# Interface variants of a minibinder against a HEAT repeat protein

The binder covered an extended surface of a HEAT repeat domain-containing protein from Cystobacterineae. This surface ran from a basic N-terminal loop, across helices bearing aromatic and charged side chains, to a C-terminal patch of tryptophans and acidic residues.

Target sequence: MARHRWRKREIHPARLAMLERALRGGDPKLNPQQAAKALARTREGLRLLAQVGSSPGAPEPRQAALYEFSFTNLASWHLVLLRRVFANPHEAPDIRAQAAEALGCHYAGYRYRWQRRYRRLVEALERGLEDPAPEVRFWSIYALTCMEEAQVLPRLRLIAATDTARCPGMWTLRQEALWAIGKFEGQDLDPTTL

Starting sequence of the 94-residue minibinder: GVTLDELREAYKEVVKGAYRMIEIVANKGKGSGMNAYDIMNEIKYLIRMASQLQDIAYEKAEDDDEELEEMYDTLDELYDRLVNAYEQYKALRQ

This is the structural model for those sequences.
């Protein structure tokens, strides 16, 4: 017997196939971002998004897939994939940056901060503060701030003083660092007005 | 894990937060006391929490669990409304 109360989360195979085609850029009316958003609402869709986001391929489908992981509850294996994507220096900067955003969202308030995999993630994000790509630096600041890793404050002050690069679609590294410093110091700074 | 009482409490907090943030976006952020980036980040947090609580309700539900089914459906609606609010507010800030 189908669980009628949960039908909104199930997806018909024909719809899943259509959304996969659209995610991969093969639908004239539904772009990859719209397809990913619909897929993120279903368990089978989240599995497909993880496969696309973690596999080599065209960047737009991968970006669209990983973007949704900042908005959805993820299982442990999704988080393993995101950590691997972020840590891989051969991944495109925008893919690594999207993984950093999602990781920051999901590890915010994490209780088991002593765990080796958590501490290795913090170390990787700290290295991300010095990444040559401004997207990776920006979203590493974001993630470390969400995770409340205050030991990075001296590094953030240096970025605020020296890093005028702009993250595409956002603002400068200086502005993001000032926002982050404000979060640690109890100030509500708007990075768009700094 | 999460007990049924913990789920009920978290559910009440997410519903309250969702209506608050939807109202703030309807007022274009005015009078909230929050900067634009923090508004966007709070909405993102609530979307993720709604998704998490849906999964918990799904996993805890037994046959004909009307309470958990109602929670799940309400969270599903709020998820959509919060996503729309997030994208609307993001567009206003550009």
């Amino acid at each position: 017997m189908a669980r009628h109360r949960w039908r909104k989360r199930e997806i018909h195979p024909a719809r899943l196939a259509m959304l996969e085609r659209a995610l991969r850029g093969g639908d004239p009316k539904l772009n990859p971002q719209q397809a990913a958003k619909a897929l993120a609402r279903t368990r089978e869709g989240l599995r497909l998004l993880a496969q696309v986001g973690s596999s080599p391929g065209a960047p737009e489908p991968r970006q669209a897939a990983l973007y949704e992981f900042s908005f959805t509850n993820l299982a442990s294996w999704h988080l393993v994939l995101l950590r691997r994507v972020f840590a891989n220096p051969h991944e495109a900067p925008d893919i690594r940056a999207q993984a950093a955003e999602a990781l920051g969202c999901h590890y915010a308030g994490y209780r088991y901060r002593w765990q080796r995999r958590y501490r290795r993630l913090v170390e990787a994000l700290e290295r991300g503060l010095e990444d040559p790509a401004p997207e990776v630096r920006f979203w590493s600041i974001y993630a470390l701030t969400c995770m409340e890793e205050a030991q990075v404050l001296p590094r953030l002050r240096l970025i605020a003083a020296t890093d005028t690069a702009r993250c595409p679609g956002m603002w400068t590294l200086r502005q993001e660092a000032l926002w982050a410093i404000g979060k640690f110091e109890g100030q509500d700074l708007d990075p768009t007005t700094l | 894990g999460v007990t049924l009482d913990e789920l009920r409490e978290a559910y009440k907090e997410v519903v309250k937060g969702a209506y608050r943030m939807i109202e703030i976006v309807a007022n274009k952020g005015k009078g909230s006391g929050m900067n634009a980036y923090d508004i966007m980040n709070e909405i993102k947090y609530l979307i993720r929490m709604a998704s998490q609580l849906q999964d918990i309700a799904y996993e805890k539900a037994e046959d004909d669990d009307e309470e958990l089914e109602e929670m799940y459906d309400t969270l599903d609606e709020l998820y959509d409304r919060l996503v729309n609010a997030y994208e609307q507010y993001k567009a206003l800030r550009q």

All structures were predicted, and every outcome came from comparing modelled interfaces rather than from measurement. Each round mutated the working design, the best variant up to that point. Residues belong to the binder unless assigned to the target.

## 1. Y58Q + R93M

Tyr58 in helix 2 rested against target Trp6, while Arg93 in helix 3 grazed target Thr192. Predicted affinity was higher, and the variant became the working design. Gln58 lay along target Trp6, Arg7 and Lys8, hydrogen bonding to the lysine's backbone, and Met93 settled against target Thr192. A closer fit at either end could have been responsible.

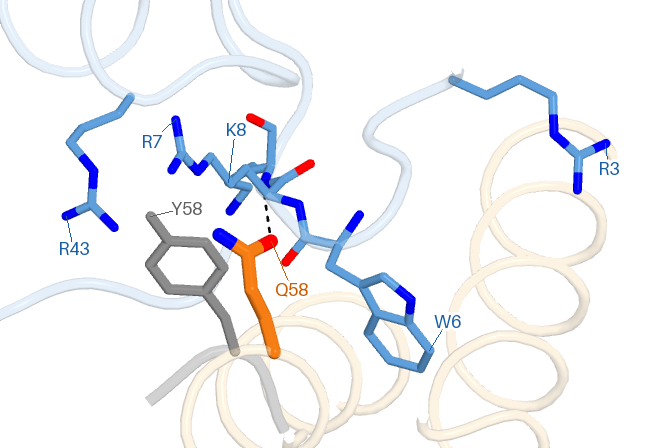
Y58Q near target Trp6, Arg7 and Lys8, with the old side chain gray, the new one orange and target residues blue. In every panel, a dashed line is a polar contact in that particular model; a bond that most other predictions lack is treated as absent in the text.

## 2. K44R + Q54M + A57V

In helix 2, Lys44 formed a salt bridge with target Glu101, hydrogen bonded to target Tyr142 and touched target Ser70, Phe71 and Cys105. Gln54 and Ala57 made little or no contact. The combination was computed to be strongly unfavorable and was dropped. Arg44 kept both polar interactions but lost target Ser70 and Cys105, while Met54 and Val57 stayed peripheral. The broader guanidinium group may have fitted poorly, although its effect was not isolated.

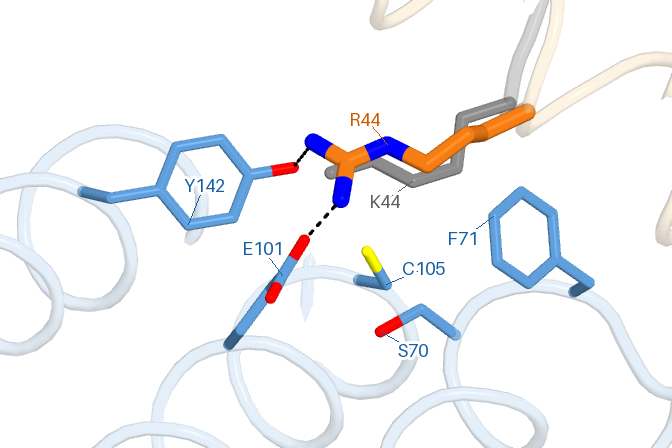
K44R among target Ser70, Phe71, Glu101, Cys105 and Tyr142.

## 3. Y37R + A57G + L68D

Tyr37 in helix 2 sat among target Tyr142, Trp171, Trp179 and Pro191 and hydrogen bonded to target Glu176. Ala57 and Leu68 brushed target Trp6. Predicted affinity hardly changed, so the working design stood. Arg37 kept those neighbors and formed a salt bridge with the glutamate, suggesting that a flat cation could stand in for the ring. Gly57 and Asp68 made little or no contact.

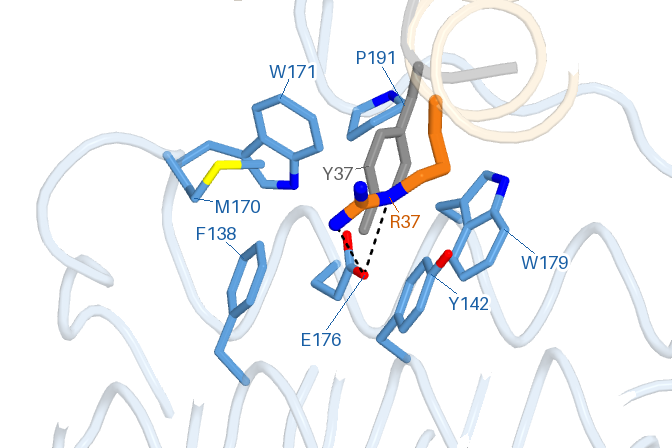
Y37R beside target Tyr142, Trp171, Glu176 and Trp179.

## 4. Y37G + L68H + E87L

Tyr37 occupied the aromatic pocket and Leu68 lay at the margin, while Glu87 in helix 3 paired with target Lys37 and hydrogen bonded to target Tyr67. These mutations were expected to reduce affinity greatly and were discarded. The binder could not be placed reliably, leaving its contacts unknown. An emptied pocket, a helix weakened by glycine and a lost salt bridge were all plausible causes.

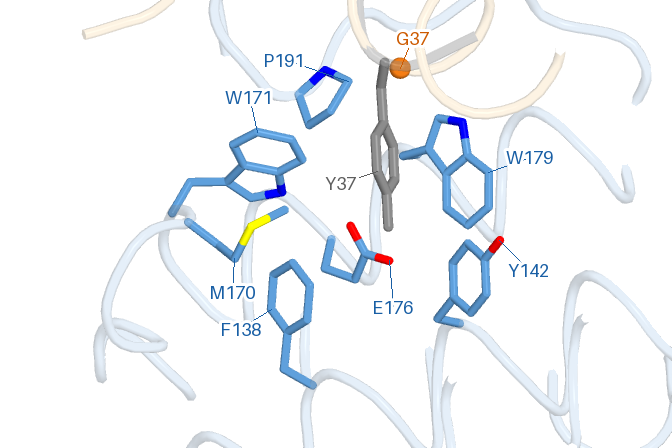
Y37G laid onto the working design's pose, near target Tyr142, Trp171, Glu176 and Trp179.

## 5. L68V + E70L + Y86F

In helix 3, Tyr86 leaned on target Phe71, Leu68 skimmed target Trp6, and Glu70 had no stable partner. The calculation was indifferent to this set, which was not retained. Phe86 preserved the aromatic contact, implying that the hydroxyl was dispensable here, and the other two positions remained marginal.

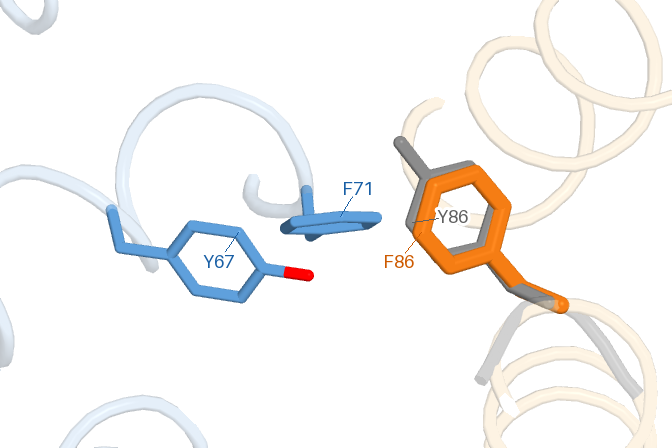
Y86F next to target Tyr67 and Phe71.

## 6. Y37H + Q52L + M93F

Tyr37 hydrogen bonded to target Glu176, Gln52 in helix 2 met target Asn73, and Met93 touched target Thr192. Favored by the calculation, all three mutations entered the working design. His37 kept the hydrogen bond and aromatic neighbors, whereas Leu52 only grazed the asparagine. Phe93 added contact with target Trp171 and, through its backbone, a hydrogen bond to target Arg166. Ala36 and Met40 also reached that tryptophan, so its fuller burial may explain the gain.

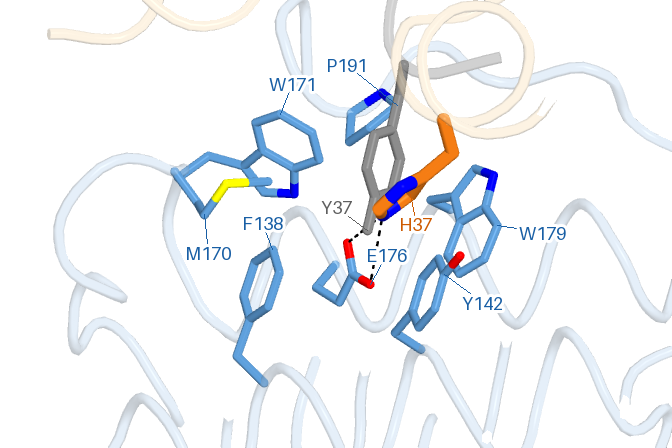
Y37H among target Tyr142, Trp171, Glu176 and Trp179.

## 7. N35T + Q54M + Q58E

Asn35, in the loop before helix 2, hydrogen bonded to target Asp188 and the backbone of target Leu189. Gln54 lightly touched target Arg9 and Arg41, and Gln58 met target Trp6. Predicted affinity stayed level, and nothing was carried forward. Thr35 bonded to target Trp179 instead, Glu58 paired with target Arg7, and Met54 remained marginal. Gains and losses possibly cancelled.

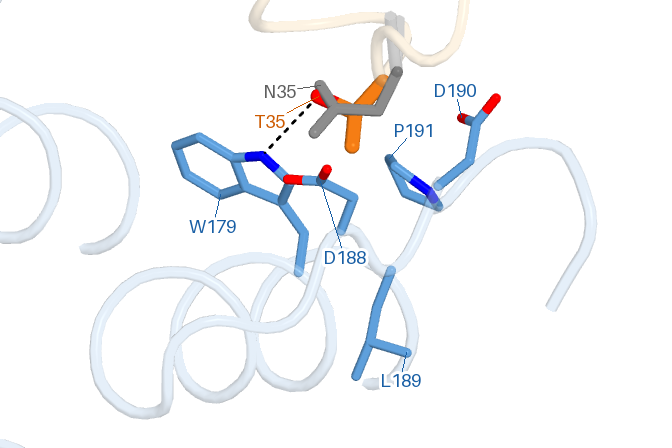
N35T near target Trp179, Asp188, Leu189 and Asp190.

## 8. D63V + V83T + F93V

Loop residue Asp63 touched target Met1, Val83 in helix 3 met target Lys37, and Phe93 covered target Trp171 and Thr192. The changes were computed to be neutral and were set aside. Val63 made only glancing contacts, while Thr83 and Val93 kept their packing partners. The bond to target Arg166 disappeared, but a smaller hydrophobic residue seemed adequate at position 93.

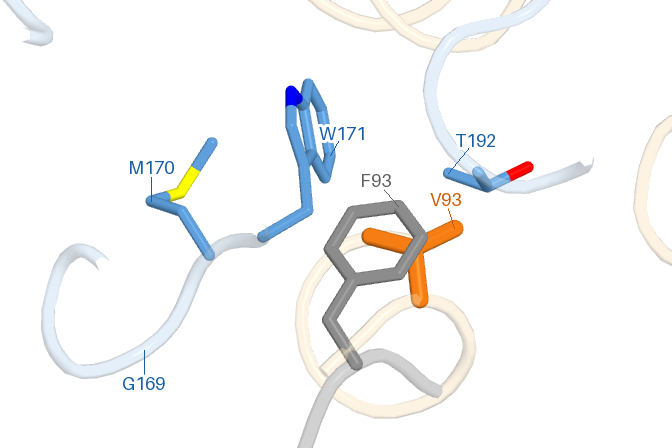
F93V beside target Gly169, Met170, Trp171 and Thr192.

## 9. N35K + R48Q + Y86L

Arg48 in helix 2 lay across target Phe71 and Thr72 and hydrogen bonded to the backbone of target Ser70. Asn35 held the target's acidic loop, and Tyr86 adjoined target Phe71. Predicted affinity was far lower, and the working design was kept. Gln48 reached only target Asn73, Lys35 lost the loop hydrogen bonds, and Leu86 still touched the phenylalanine. Losing the arginine's reach probably contributed, though any of the three could have mattered.

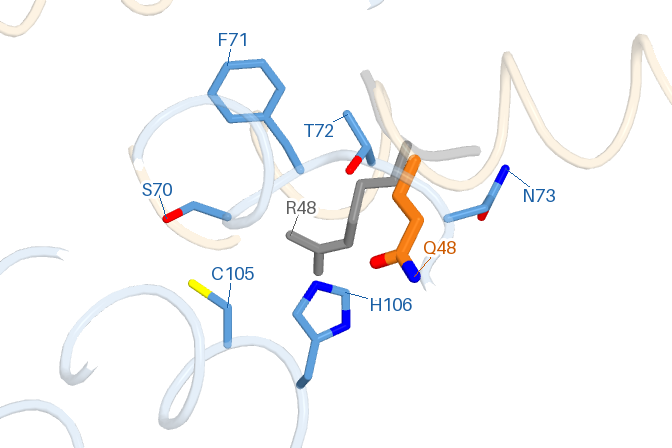
R48Q near target Ser70, Phe71, Thr72 and Asn73.

## 10. K16A + I47A + N84D

Ile47 in helix 2 contacted target Phe71, whereas Lys16 in helix 1 and Asn84 in helix 3 lacked lasting partners. Expected neither to help nor to hurt, this set was not adopted. Ala47 still reached the ring, and Arg48 gained contacts nearby. Asp84 took over the salt bridge to target Lys37 from Glu87, perhaps an even exchange.

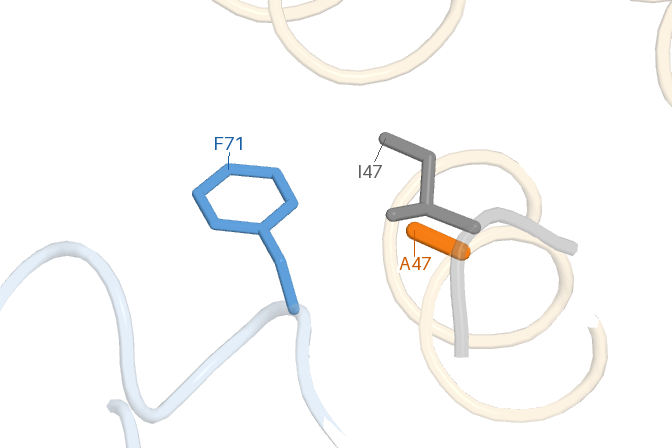
I47A next to target Phe71.

## 11. Y79K + D80M

Both helix 3 residues engaged target Arg41, Tyr79 by packing and Asp80 through a salt bridge. Predicted affinity was about the same, leaving the working design unchanged. Lys79 found no stable partner, while Met80 lay against the arginine. New contacts elsewhere, including a hydrogen bond from Tyr86 to target Glu101, may have offset the losses.

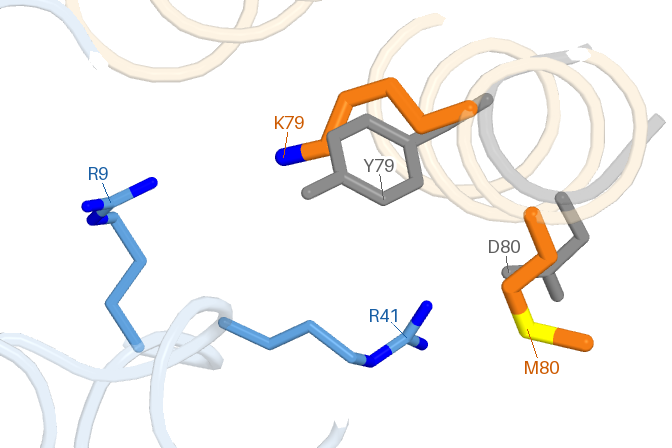
Y79K + D80M near target Arg9 and Arg41.

## 12. M40W + R48L + A57L

Along helix 2, Met40 touched target Met170 and Trp171, Arg48 bonded to the backbone of target Ser70, and Ala57 skimmed target Trp6. The calculation disfavored the variant, which was dropped. Trp40 kept its partners and Leu57 met target Trp6, but Leu48 packed without hydrogen bonding. Ala36 and Phe93 also lost target Trp171, so crowding by Trp40 and the missing arginine bonds were both possible causes.

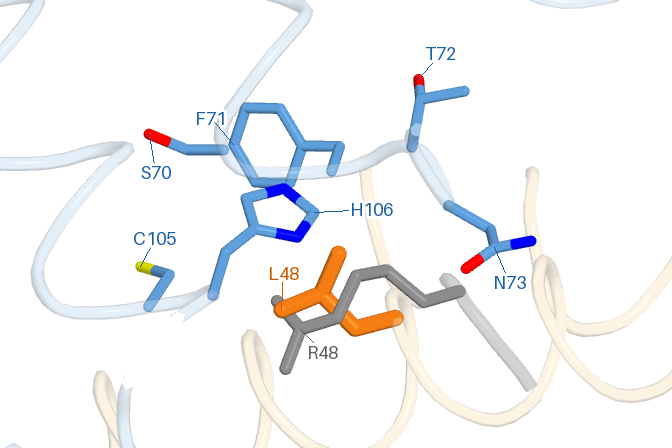
R48L among target Ser70, Phe71, Thr72 and Cys105.

## 13. I47A + Y79K + D80M

Ile47 rested on target Phe71, while Tyr79 and Asp80 engaged target Arg41. Together, the mutations were expected to enhance affinity, and they joined the working design. Unlike in round 11, Lys79 reached target Phe71 and hydrogen bonded to target Thr72. Met80 lay against target Arg41, and Arg48 gained packing as in round 10. Since Y79K + D80M alone had been neutral, I47A made the difference in this background, plausibly by opening room for the lysine.

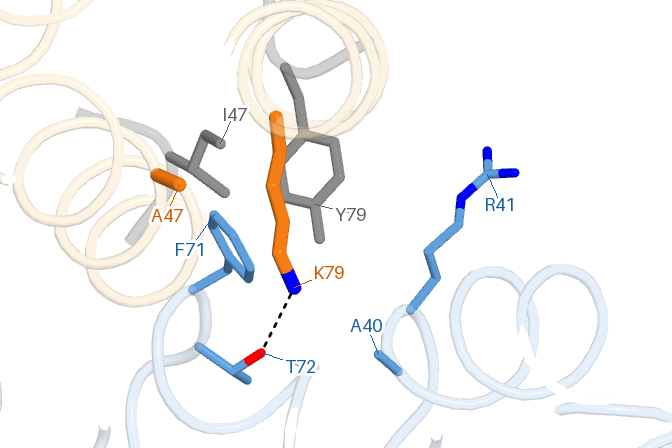
I47A + Y79K near target Ala40, Arg41, Phe71 and Thr72.

## 14. K44H + D55H + E69Q

Lys44 bonded to target Glu101 and Tyr142. Asp55, further along helix 2, paired with target Arg9 and hydrogen bonded to target Asn73, and Glu69 in helix 3 touched target Trp6. The set was expected to hurt severely and was rejected. His44 packed without either polar bond, His55 disengaged, and Gln69 kept its contact. The loss of the salt bridges was the likeliest explanation.

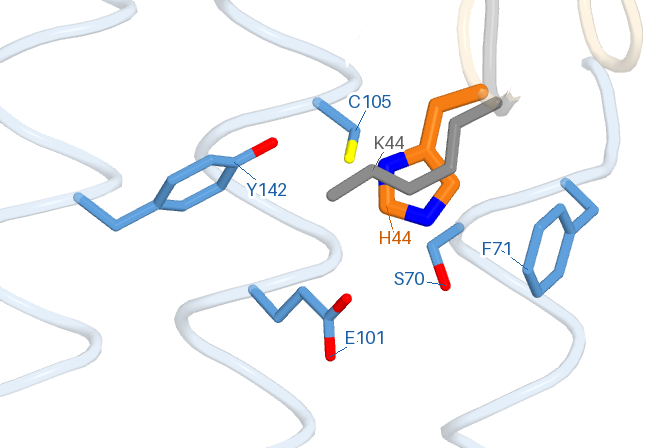
K44H among target Ser70, Phe71, Glu101, Cys105 and Tyr142.

## 15. A36S + D55T + D73W

Ala36, at the start of helix 2, touched target Trp171. Asp55 paired with target Arg9, and Asp73 in helix 3 with target Lys8. No clear change in affinity was predicted, so the working design remained. Both salt bridges disappeared, but Ser36 hydrogen bonded to target Asp190 and Trp73 met target Trp6, possibly compensating. This tolerance at position 55 pointed to Lys44 as the costlier loss in round 14.

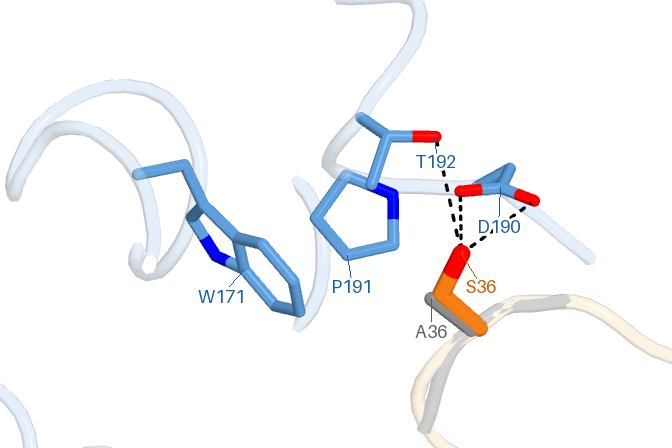
A36S beside target Trp171, Asp190, Pro191 and Thr192.

## The final design and the target's preferences

The best design came from round 13 and carried Y37H + I47A + Q52L + Y58Q + Y79K + D80M + R93F. Its predicted affinity was far higher than that of the start, and its interface was modelled with confidence.

Final sequence: GVTLDELREAYKEVVKGAYRMIEIVANKGKGSGMNAHDIMNEIKYLARMASLLQDIAQEKAEDDDEELEEMYDTLDELKMRLVNAYEQYKALFQ

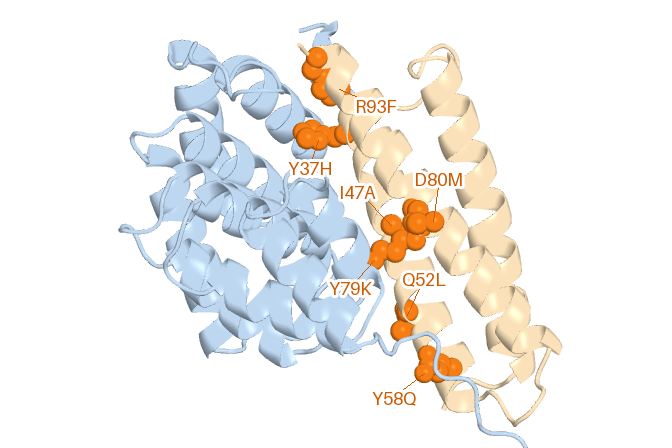
The final complex, with the target pale blue, the binder pale orange and side chains differing from the start as orange spheres.

The predictions favored an interface centered on helix 2, with Lys44 reaching target Glu101 and Tyr142, and Arg48 bonding to the target backbone at Ser70 and Phe71. Position 37 suited a flat hydrogen bond donor (histidine, tyrosine or arginine) facing target Glu176, while hydrophobic residues at 40 and 93 covered target Trp171. Around target Phe71, the preferred arrangement was an aromatic residue at 86 and a small one at 47, combined with Lys79 and Met80. Polar residues at 35 and 58 suited the target's outer loops, and the periphery was generally tolerant.

The calculations argued against replacing Lys44 or Arg48, even with arginine at 44, and against stripping side chain 37 while also removing Glu87. Because these mutations always came in groups, the role of each single position remained an inference.